The target was the tRNA threonylcarbamoyladenosine biosynthesis protein TsaE from the FCB group.

Target sequence: MIDQVALEKLASRIACRMGPGSRLFLSGDLGSGKSVFARAVLRELGVSGCIPSPSYIVDAVYFVPDLEIHHIDLYRLKGIPDEMEFYGIHAALQSDAAIIVEWAERLDSVILKTGIFVRISFTDNPIMREVEIDDRSLAGN

Starting nanobody (VHH), numbered sequentially along the chain: QVQLQESGGGLVQAGGSLRLSCAVSGITFSLWDFYWYRQAPGKQRELVAIILDDGITAYADSAKGRFTISRDNTKNTVYLQMDNLKPEDTAVYYCNAPYERGDYWGQGTQVTVSS

Modelled complex:
Amino acid sequence: MIDQVALEKLASRIACRMGPGSRLFLSGDLGSGKSVFARAVLRELGVSGCIPSPSYIVDAVYFVPDLEIHHIDLYRLKGIPDEMEFYGIHAALQSDAAIIVEWAERLDSVILKTGIFVRISFTDNPIMREVEIDDRSLAGN
Amino acid sequence: QVQLQESGGGLVQAGGSLRLSCAVSGITFSLWDFYWYRQAPGKQRELVAIILDDGITAYADSAKGRFTISRDNTKNTVYLQMDNLKPEDTAVYYCNAPYERGDYWGQGTQVTVSS
């Protein structure tokens, strides 16, 4: 269990390992801390200024030195193929960009095989969260 | 030169426990985060646990509630206590020290859990 300050620190440390081709998939219920986590990652990668939620536009694109970053929020989508094509999500996932996806559980499981997976859950303590991290981006032999 | 050396692996029956150690040299240990990864035959290397420089920890879903990562800054050593082991935990376990454009890795220690 961790509070918001610890969640943001963990996010910043994960971001230090991200670069071109990195995929970060965030899951958890509404208000669990996905956007807090995502913003901390974007800040560490060099994004400055206001970072509004991309829930309406689906894909917010940021450019920092030597890195294109996509912040994708699937909250409003059903995750069906027509939506993925319409919003260019498959094209983004094929690119060299760093990609952060909120509500990633709405993606096809085939897409969710490689990358960093973070699930943020509520606890009985309203200021504390449970965080689970699976990193499948550092392939071995 | 940075070195990470894992130890404490071996054969254990299901339900048993092991404690892995990772001895670290060549860096200022107290300033670094450490990770445990594992790789089963024919599978991708996967994260097991994280410990930050200040003791913040996080776990993979498969490790949560059974495994405990810890660090001893006086001995420059990272530990992974593994309890209630299952055959699915059979893998080579690697200690990892993240670095911005690359990581330091140990050679790994084999853990084998028999049914």
């Amino acid at each position: 269990m961790i509070d918001q300050v610890a969640l943001e620190k963990l996010a910043s440390r994960i971001a230090c390992r991200m670069g071109p081709g990195s995929r970060l998939f965030l899951s958890g219920d509404l208000g669990s801390g996905k956007s807090v986590f995502a913003r901390a990652v974007l800040r560490e990668l060099g994004v400055s200024g206001c970072i509004p939620s991309p829930s309406y536009i689906v894909d917010a694109v940021y450019f920092v030195p030597d890195l294109e970053i996509h912040h994708i929020d699937l909250y409003r989508l059903k995750g069906i193929p027509d939506e993925m094509e319409f919003y260019g999500i498959h094209a983004a996932l094929q690119s060299d960009a760093a990609i952060i996806v909120e509500w990633a559980e709405r993606l096809d499981s085939v897409i969710l095989k490689t990358g960093i997976f973070v699930r943020i859950s509520f606890t009985d303590n309203p200021i504390m969260r449970e965080v689970e991290i699976d990193d499948r981006s550092l392939a071995g032999n | 030169q940075v070195q990470l050396q894992e130890s404490g692996g071996g054969l254990v029956q299901a339900g048993g426990s092991l404690r892995l150690s990772c001895a670290v040299s060549g860096i200022t240990f107290s300033l670094w985060d450490f990770y445990w990864y594992r790789q089963a035959p024919g599978k991708q290397r996967e994260l097991v646990a994280i410990i930050l420089d200040d003791g913040i920890t996080a776990y993979a879903d498969s490790a949560k509630g059974r495994f405990t990562i810890s660090r001893d800054n006086t001995k420059n050593t990272v530990y992974l206590q593994m309890d209630n082991l299952k055959p699915e935990d059979t893998a080579v376990y690697y200690c990892n020290a993240p670095y911005e454009r690359g990581d330091y890795w140990g050679q790994g220690t084999q853990v084998t859990v028999s049914s």

All structures and binding outcomes described here were computational predictions, with no experiments behind them.

In step 1, the L52D swap in CDR2 of the starting nanobody, which served as the first working design, impaired predicted binding. L52 had rested against K9 and R13 on a target helix, whereas the variant could not be docked reliably. An acid might seem a natural partner for these basic residues, but lysine and arginine also have long hydrocarbon stems. Leucine probably fitted against those stems in a way that the shorter, charged aspartate could not. L52 was retained.

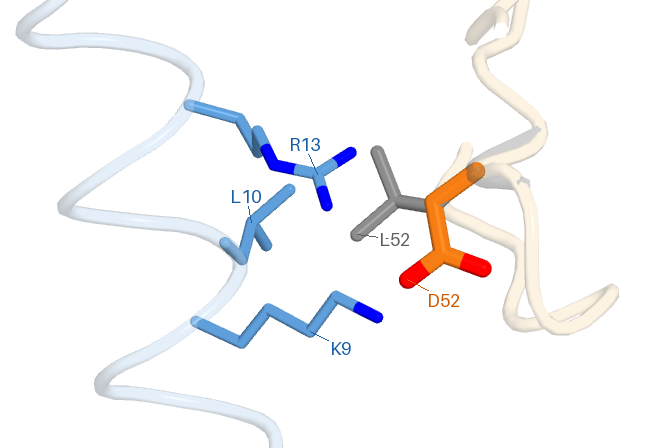
L52D laid onto the earlier design's pose near target K9, L10 and R13, with the old side chain gray, the new one orange and target residues blue. Here and below, any dashes link polar atoms that lie close in one sampled model; the text counts only contacts that most of the models share.

In step 2, the CDR2 swap I50F looked like a setback for predicted binding. The nanobody's I50 had made a nonpolar contact with I133 on a target strand, and with phenylalanine no dependable binding mode emerged. The swap preserved hydrophobicity, so the likelier difficulty was the size and shape of a rigid ring in a space that had accommodated isoleucine. The working design was unchanged.

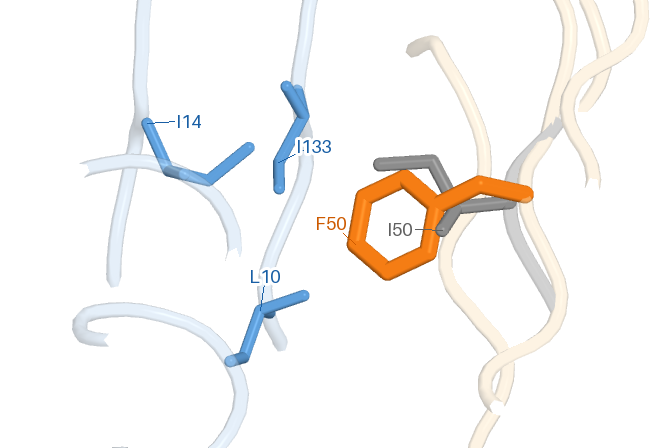
I50F laid onto the earlier design's pose near target L10, I14 and I133.

Step 3 assessed the CDR3 variant P98L, whose predicted binding was much stronger than that of the working design. Both proline and leucine lay against R17 of the target helix. Elsewhere, the nanobody's N96 gained a hydrogen bond to R17 and its D61 gained a backbone hydrogen bond with target D134, while its K64 stopped packing against target E130. Leucine may have covered the arginine stem better, or removing the proline ring may have let CDR3 settle more favorably. P98L was carried into the working design.

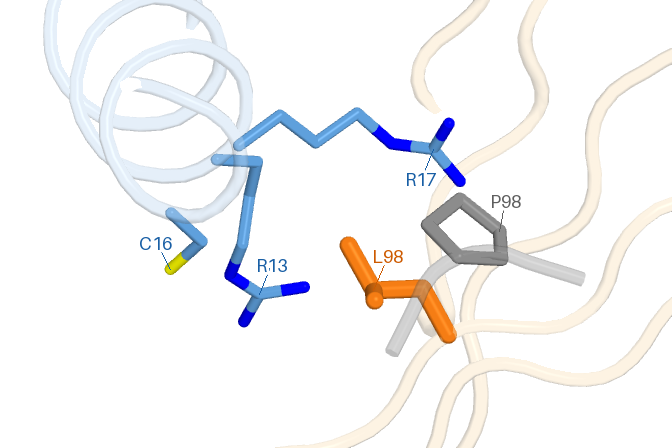
P98L beside target R13, C16 and R17.

Step 4 examined D53K in CDR2, and this variant was predicted to bind far less strongly than the working design. D53 had formed salt bridges with target K9 and R13, and the lysine variant yielded no trustworthy complex. The swap removed the carboxylate that paired with these residues, which was probably damaging in itself, and placed another positive charge beside them. It was discarded.

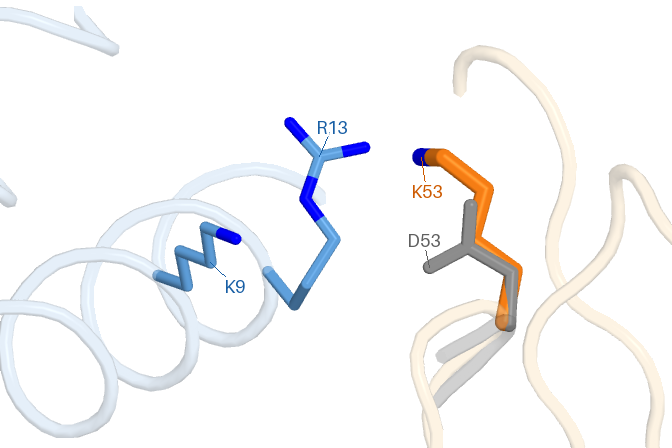
D53K beside target K9 and R13.

In step 5, D54L, also in CDR2, seemed highly unfavorable to predicted binding. D54 had both lain against target K9 and formed a salt bridge with it, whereas the placement of the variant was uncertain. Leucine could in principle touch the lysine stem but could not pair with its charged tip, suggesting that the charge was the valuable part of this contact. D54 stayed.

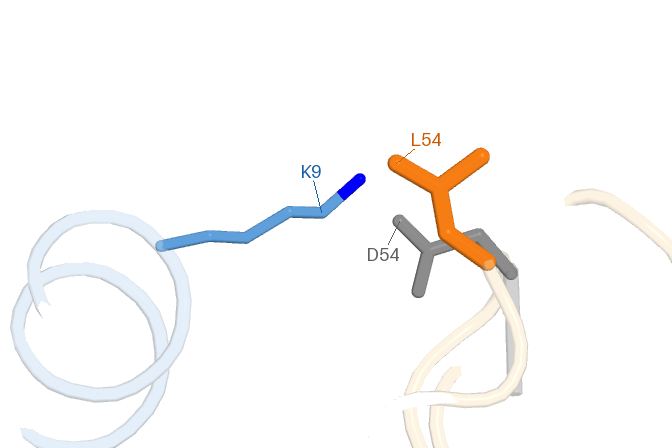
D54L beside target K9.

In step 6, the CDR2 variant I56L was a weaker predicted binder than the working design. I56 had contacted A6 and K9 on the target helix, and leucine kept only the contact with A6. The nanobody's I50 and A58 also lost contact with target I133, as did its L52 with target L10. Because the two side chains are isomers, the result pointed to shape: branching next to the backbone apparently helped seat the surrounding nonpolar cluster. I56 was kept.

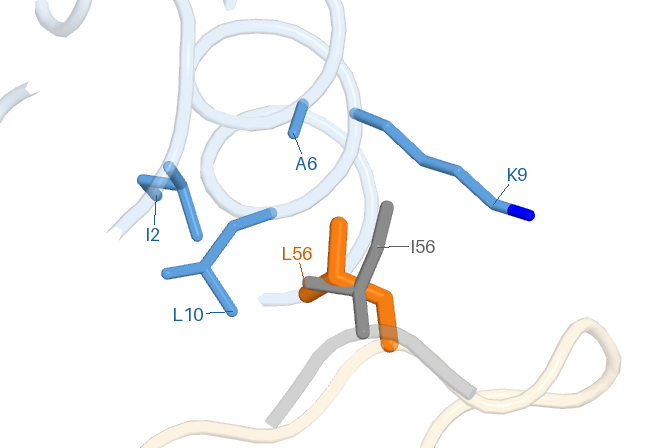
I56L among target I2, A6, K9 and L10.

In step 7, swapping D53S into CDR2 of the working design severely impaired predicted binding. The salt bridges from D53 to target K9 and R13 were no longer possible, and the variant had no well-defined position on the target. Serine is small, polar and neutral, so it brought none of the repulsion expected from lysine. Together, the two swaps suggested that losing the negative charge was enough to undermine the interface. The aspartate remained.

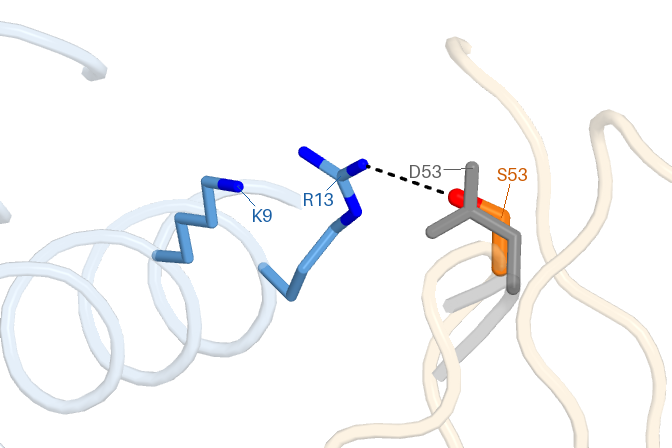
D53S beside target K9 and R13.

In step 8, the CDR2 swap L52F looked like a large step backward in predicted binding. In the working design, L52 nestled among target K9, L10 and R13, but the phenylalanine variant could not be placed with confidence. Unlike the aspartate tried earlier, phenylalanine preserved the nonpolar character of the position. Its broad ring probably fitted poorly against the helix and may have displaced the neighboring acidic residues of CDR2. The swap was not adopted.

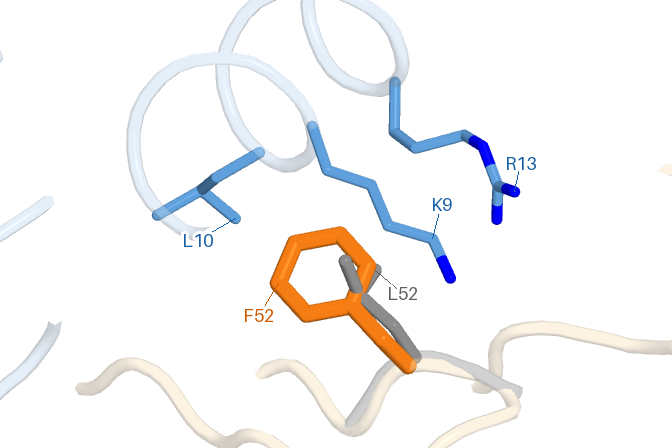
L52F laid onto the earlier design's pose near target K9, L10 and R13.

Step 9 assessed L52Y at the same position, and its predicted binding was much weaker than that of the working design. No reliable arrangement replaced the leucine's contacts with target K9, L10 and R13. Aromatic rings can interact favorably with lysine and arginine, and tyrosine adds a hydroxyl for hydrogen bonding, but neither feature appeared to compensate for its bulk. The three swaps at this position were consistent with a need for a medium-sized aliphatic side chain, and L52 was again retained.

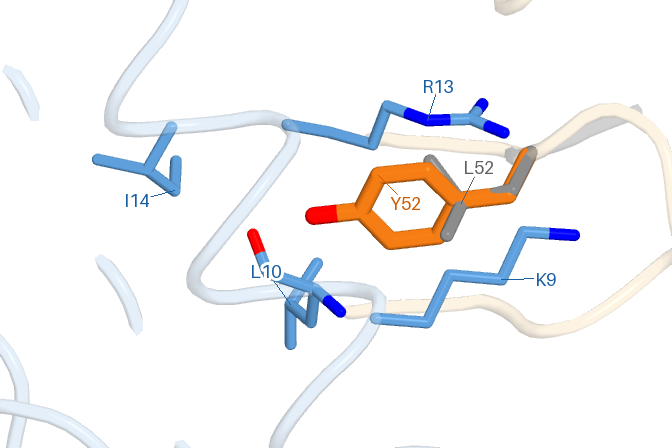
L52Y laid onto the earlier design's pose near target K9, L10, R13 and I14.

Step 10 examined the CDR1 swap D33F, and the variant was expected to bind far less strongly than the working design. D33 had sat against target R13 and formed a salt bridge with it, whereas the variant's binding mode was unresolved. Any stacking of phenylalanine on the arginine seemed unable to replace that charge pair, and the larger side chain may also have crowded the site. The working design kept D33.

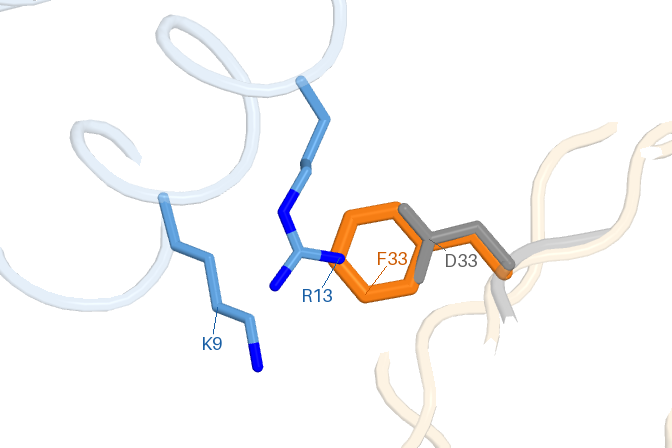
D33F laid onto the earlier design's pose near target K9 and R13.

In step 11, D54Y in CDR2 appeared strongly detrimental to predicted binding. The swap removed the salt bridge between D54 and target K9, and no convincing complex was obtained. Tyrosine offered a ring and a polar hydroxyl but, like leucine before it, no negative charge. That shared deficit was the simplest explanation for both results, and the swap was set aside.

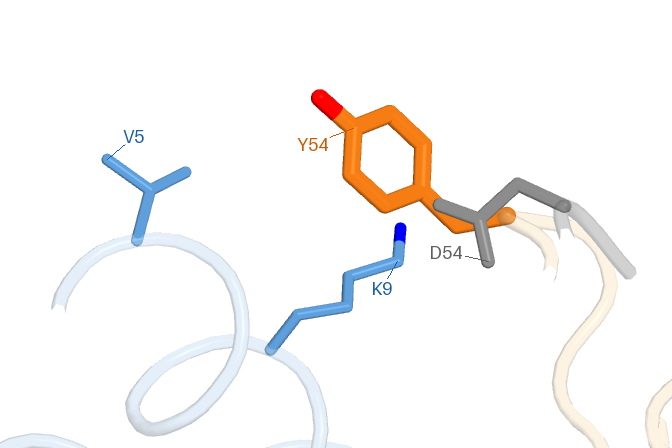
D54Y beside target V5 and K9.

In step 12, the variant N96I, at the base of CDR3, was a weaker binder than the working design according to the prediction. N96 had hydrogen-bonded to target R17, while isoleucine made no persistent contact with the target. Backbone hydrogen bonds between the nanobody's L47 and target D135, and between its D61 and target D134, were also lost, although its K64 again packed against target E130. The polar amide thus seemed to help hold the nanobody in register across both helix and strand. N96 was preserved.

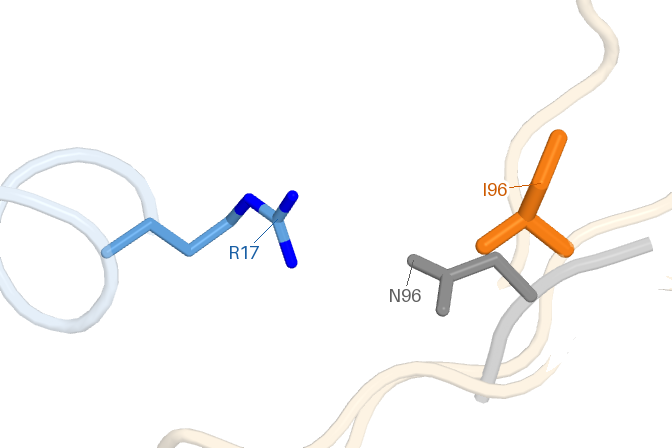
N96I beside target R17.

In step 13, swapping T57W into CDR2 left predicted binding essentially unaltered. T57 had made no lasting contact with the target, and tryptophan only grazed M1 at the target's N-terminus. Although it lay between the contacting nanobody residues I56 and A58, this side chain probably pointed away from the main interface, where extra bulk was tolerated but added little. The working design kept its threonine.

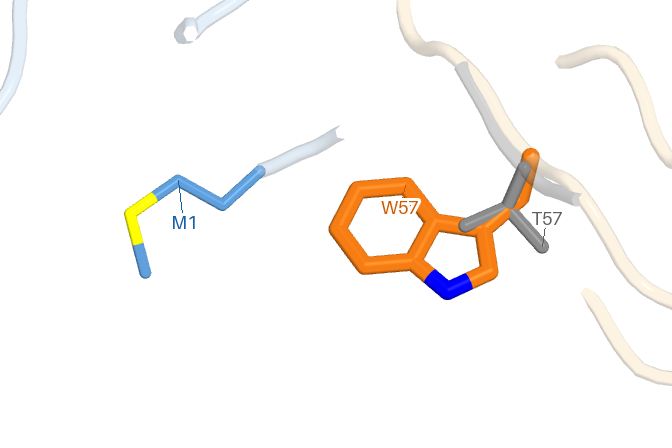
T57W beside target M1.

In step 14, the CDR1 swap D33Q looked like a major setback for predicted binding. D33 had supplied a salt bridge to target R13, and the glutamine variant could not be positioned reliably. Glutamine can accept a hydrogen bond from arginine, but it is neutral and longer than aspartate. With both an aromatic and a polar replacement faring badly, this position appeared to depend on a negative charge, perhaps held at aspartate's short reach. The swap was rejected.

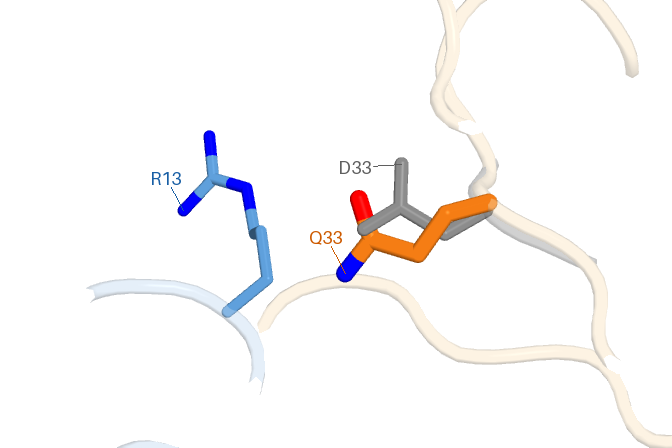
D33Q beside target R13.

Step 15 assessed the CDR3 variant E100N, whose predicted binding was much stronger than that of the working design. E100 had no consistent partner on the target, and asparagine only brushed target C16, too lightly to explain the gain. The clearer difference was next door, where the nanobody's R101 formed new hydrogen bonds to the backbone of target C16 and M18, at the end of the helix. Removing the glutamate may have freed R101 from a competing attraction, or asparagine may have favored a loop shape that delivered it there. E100N joined P98L in the working design.

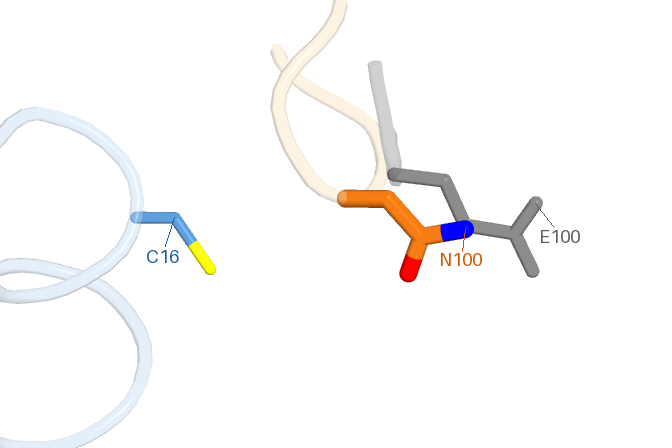
E100N beside target C16.

Step 16 examined Y35R in CDR1, and the variant was predicted to bind far less strongly than the working design. Y35 had lain against target R17. Arginine instead formed a salt bridge with target D135, while the nanobody's I50 lost contact with target I133. The new charge pair apparently could not repay the lost packing, and a positive charge close to R17 may have added to the cost. Y35 was retained.

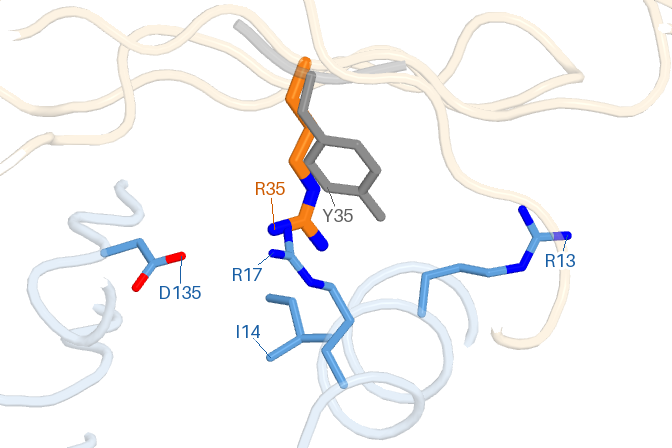
Y35R among target R13, I14, R17 and D135.

The best design overall carried P98L and E100N, both in CDR3. It was predicted to bind much better than the starting nanobody, and its interface was modelled with confidence.

Final sequence: QVQLQESGGGLVQAGGSLRLSCAVSGITFSLWDFYWYRQAPGKQRELVAIILDDGITAYADSAKGRFTISRDNTKNTVYLQMDNLKPEDTAVYYCNALYNRGDYWGQGTQVTVSS

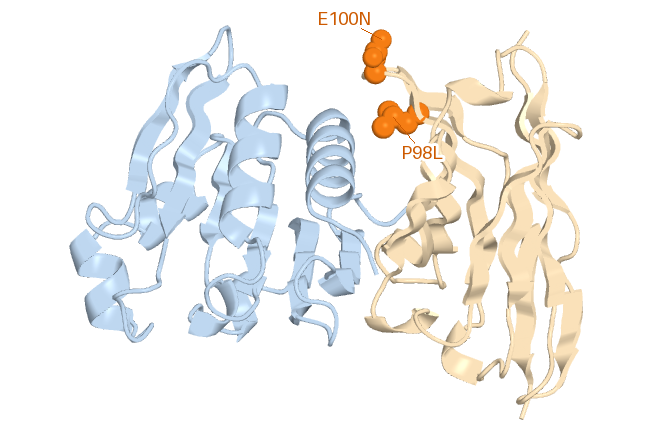
The whole final complex, with the target pale blue, the nanobody pale orange and the side chains that differed from the start shown as orange spheres.

Taken together, the predictions favored a binder that met the target's basic helix with acids and closely fitted nonpolar groups. Nanobody D33, D53 and D54 paired with target K9 and R13, and every replacement tried at these positions was very costly. Beside them, the aliphatic I50, L52 and I56 covered a surface formed by target A6, L10 and I133 and the stems of K9 and R13. Target R17 was best served by the nanobody's aromatic Y35, polar N96 and nonpolar L98, together with a salt bridge from D103 that was never varied. Asparagine was preferred to glutamate at nanobody position 100, probably because it let R101 reach the backbone of target A15, C16 and M18. Other untested nanobody contacts completed the interface, including backbone hydrogen bonds from L47, Y59 and A60 to the target strand at I133 and D135, and packing of Y37, R45 and W105 against target L138.

The predictions argued against removing the three aspartates facing K9 and R13, placing aromatic rings at nanobody positions 50 or 52, changing the branching at 56, or making 96 nonpolar. They also disfavored giving up a well-fitted contact for a charge, as at nanobody positions 35 and 52, and showed no benefit from added bulk at the peripheral position 57.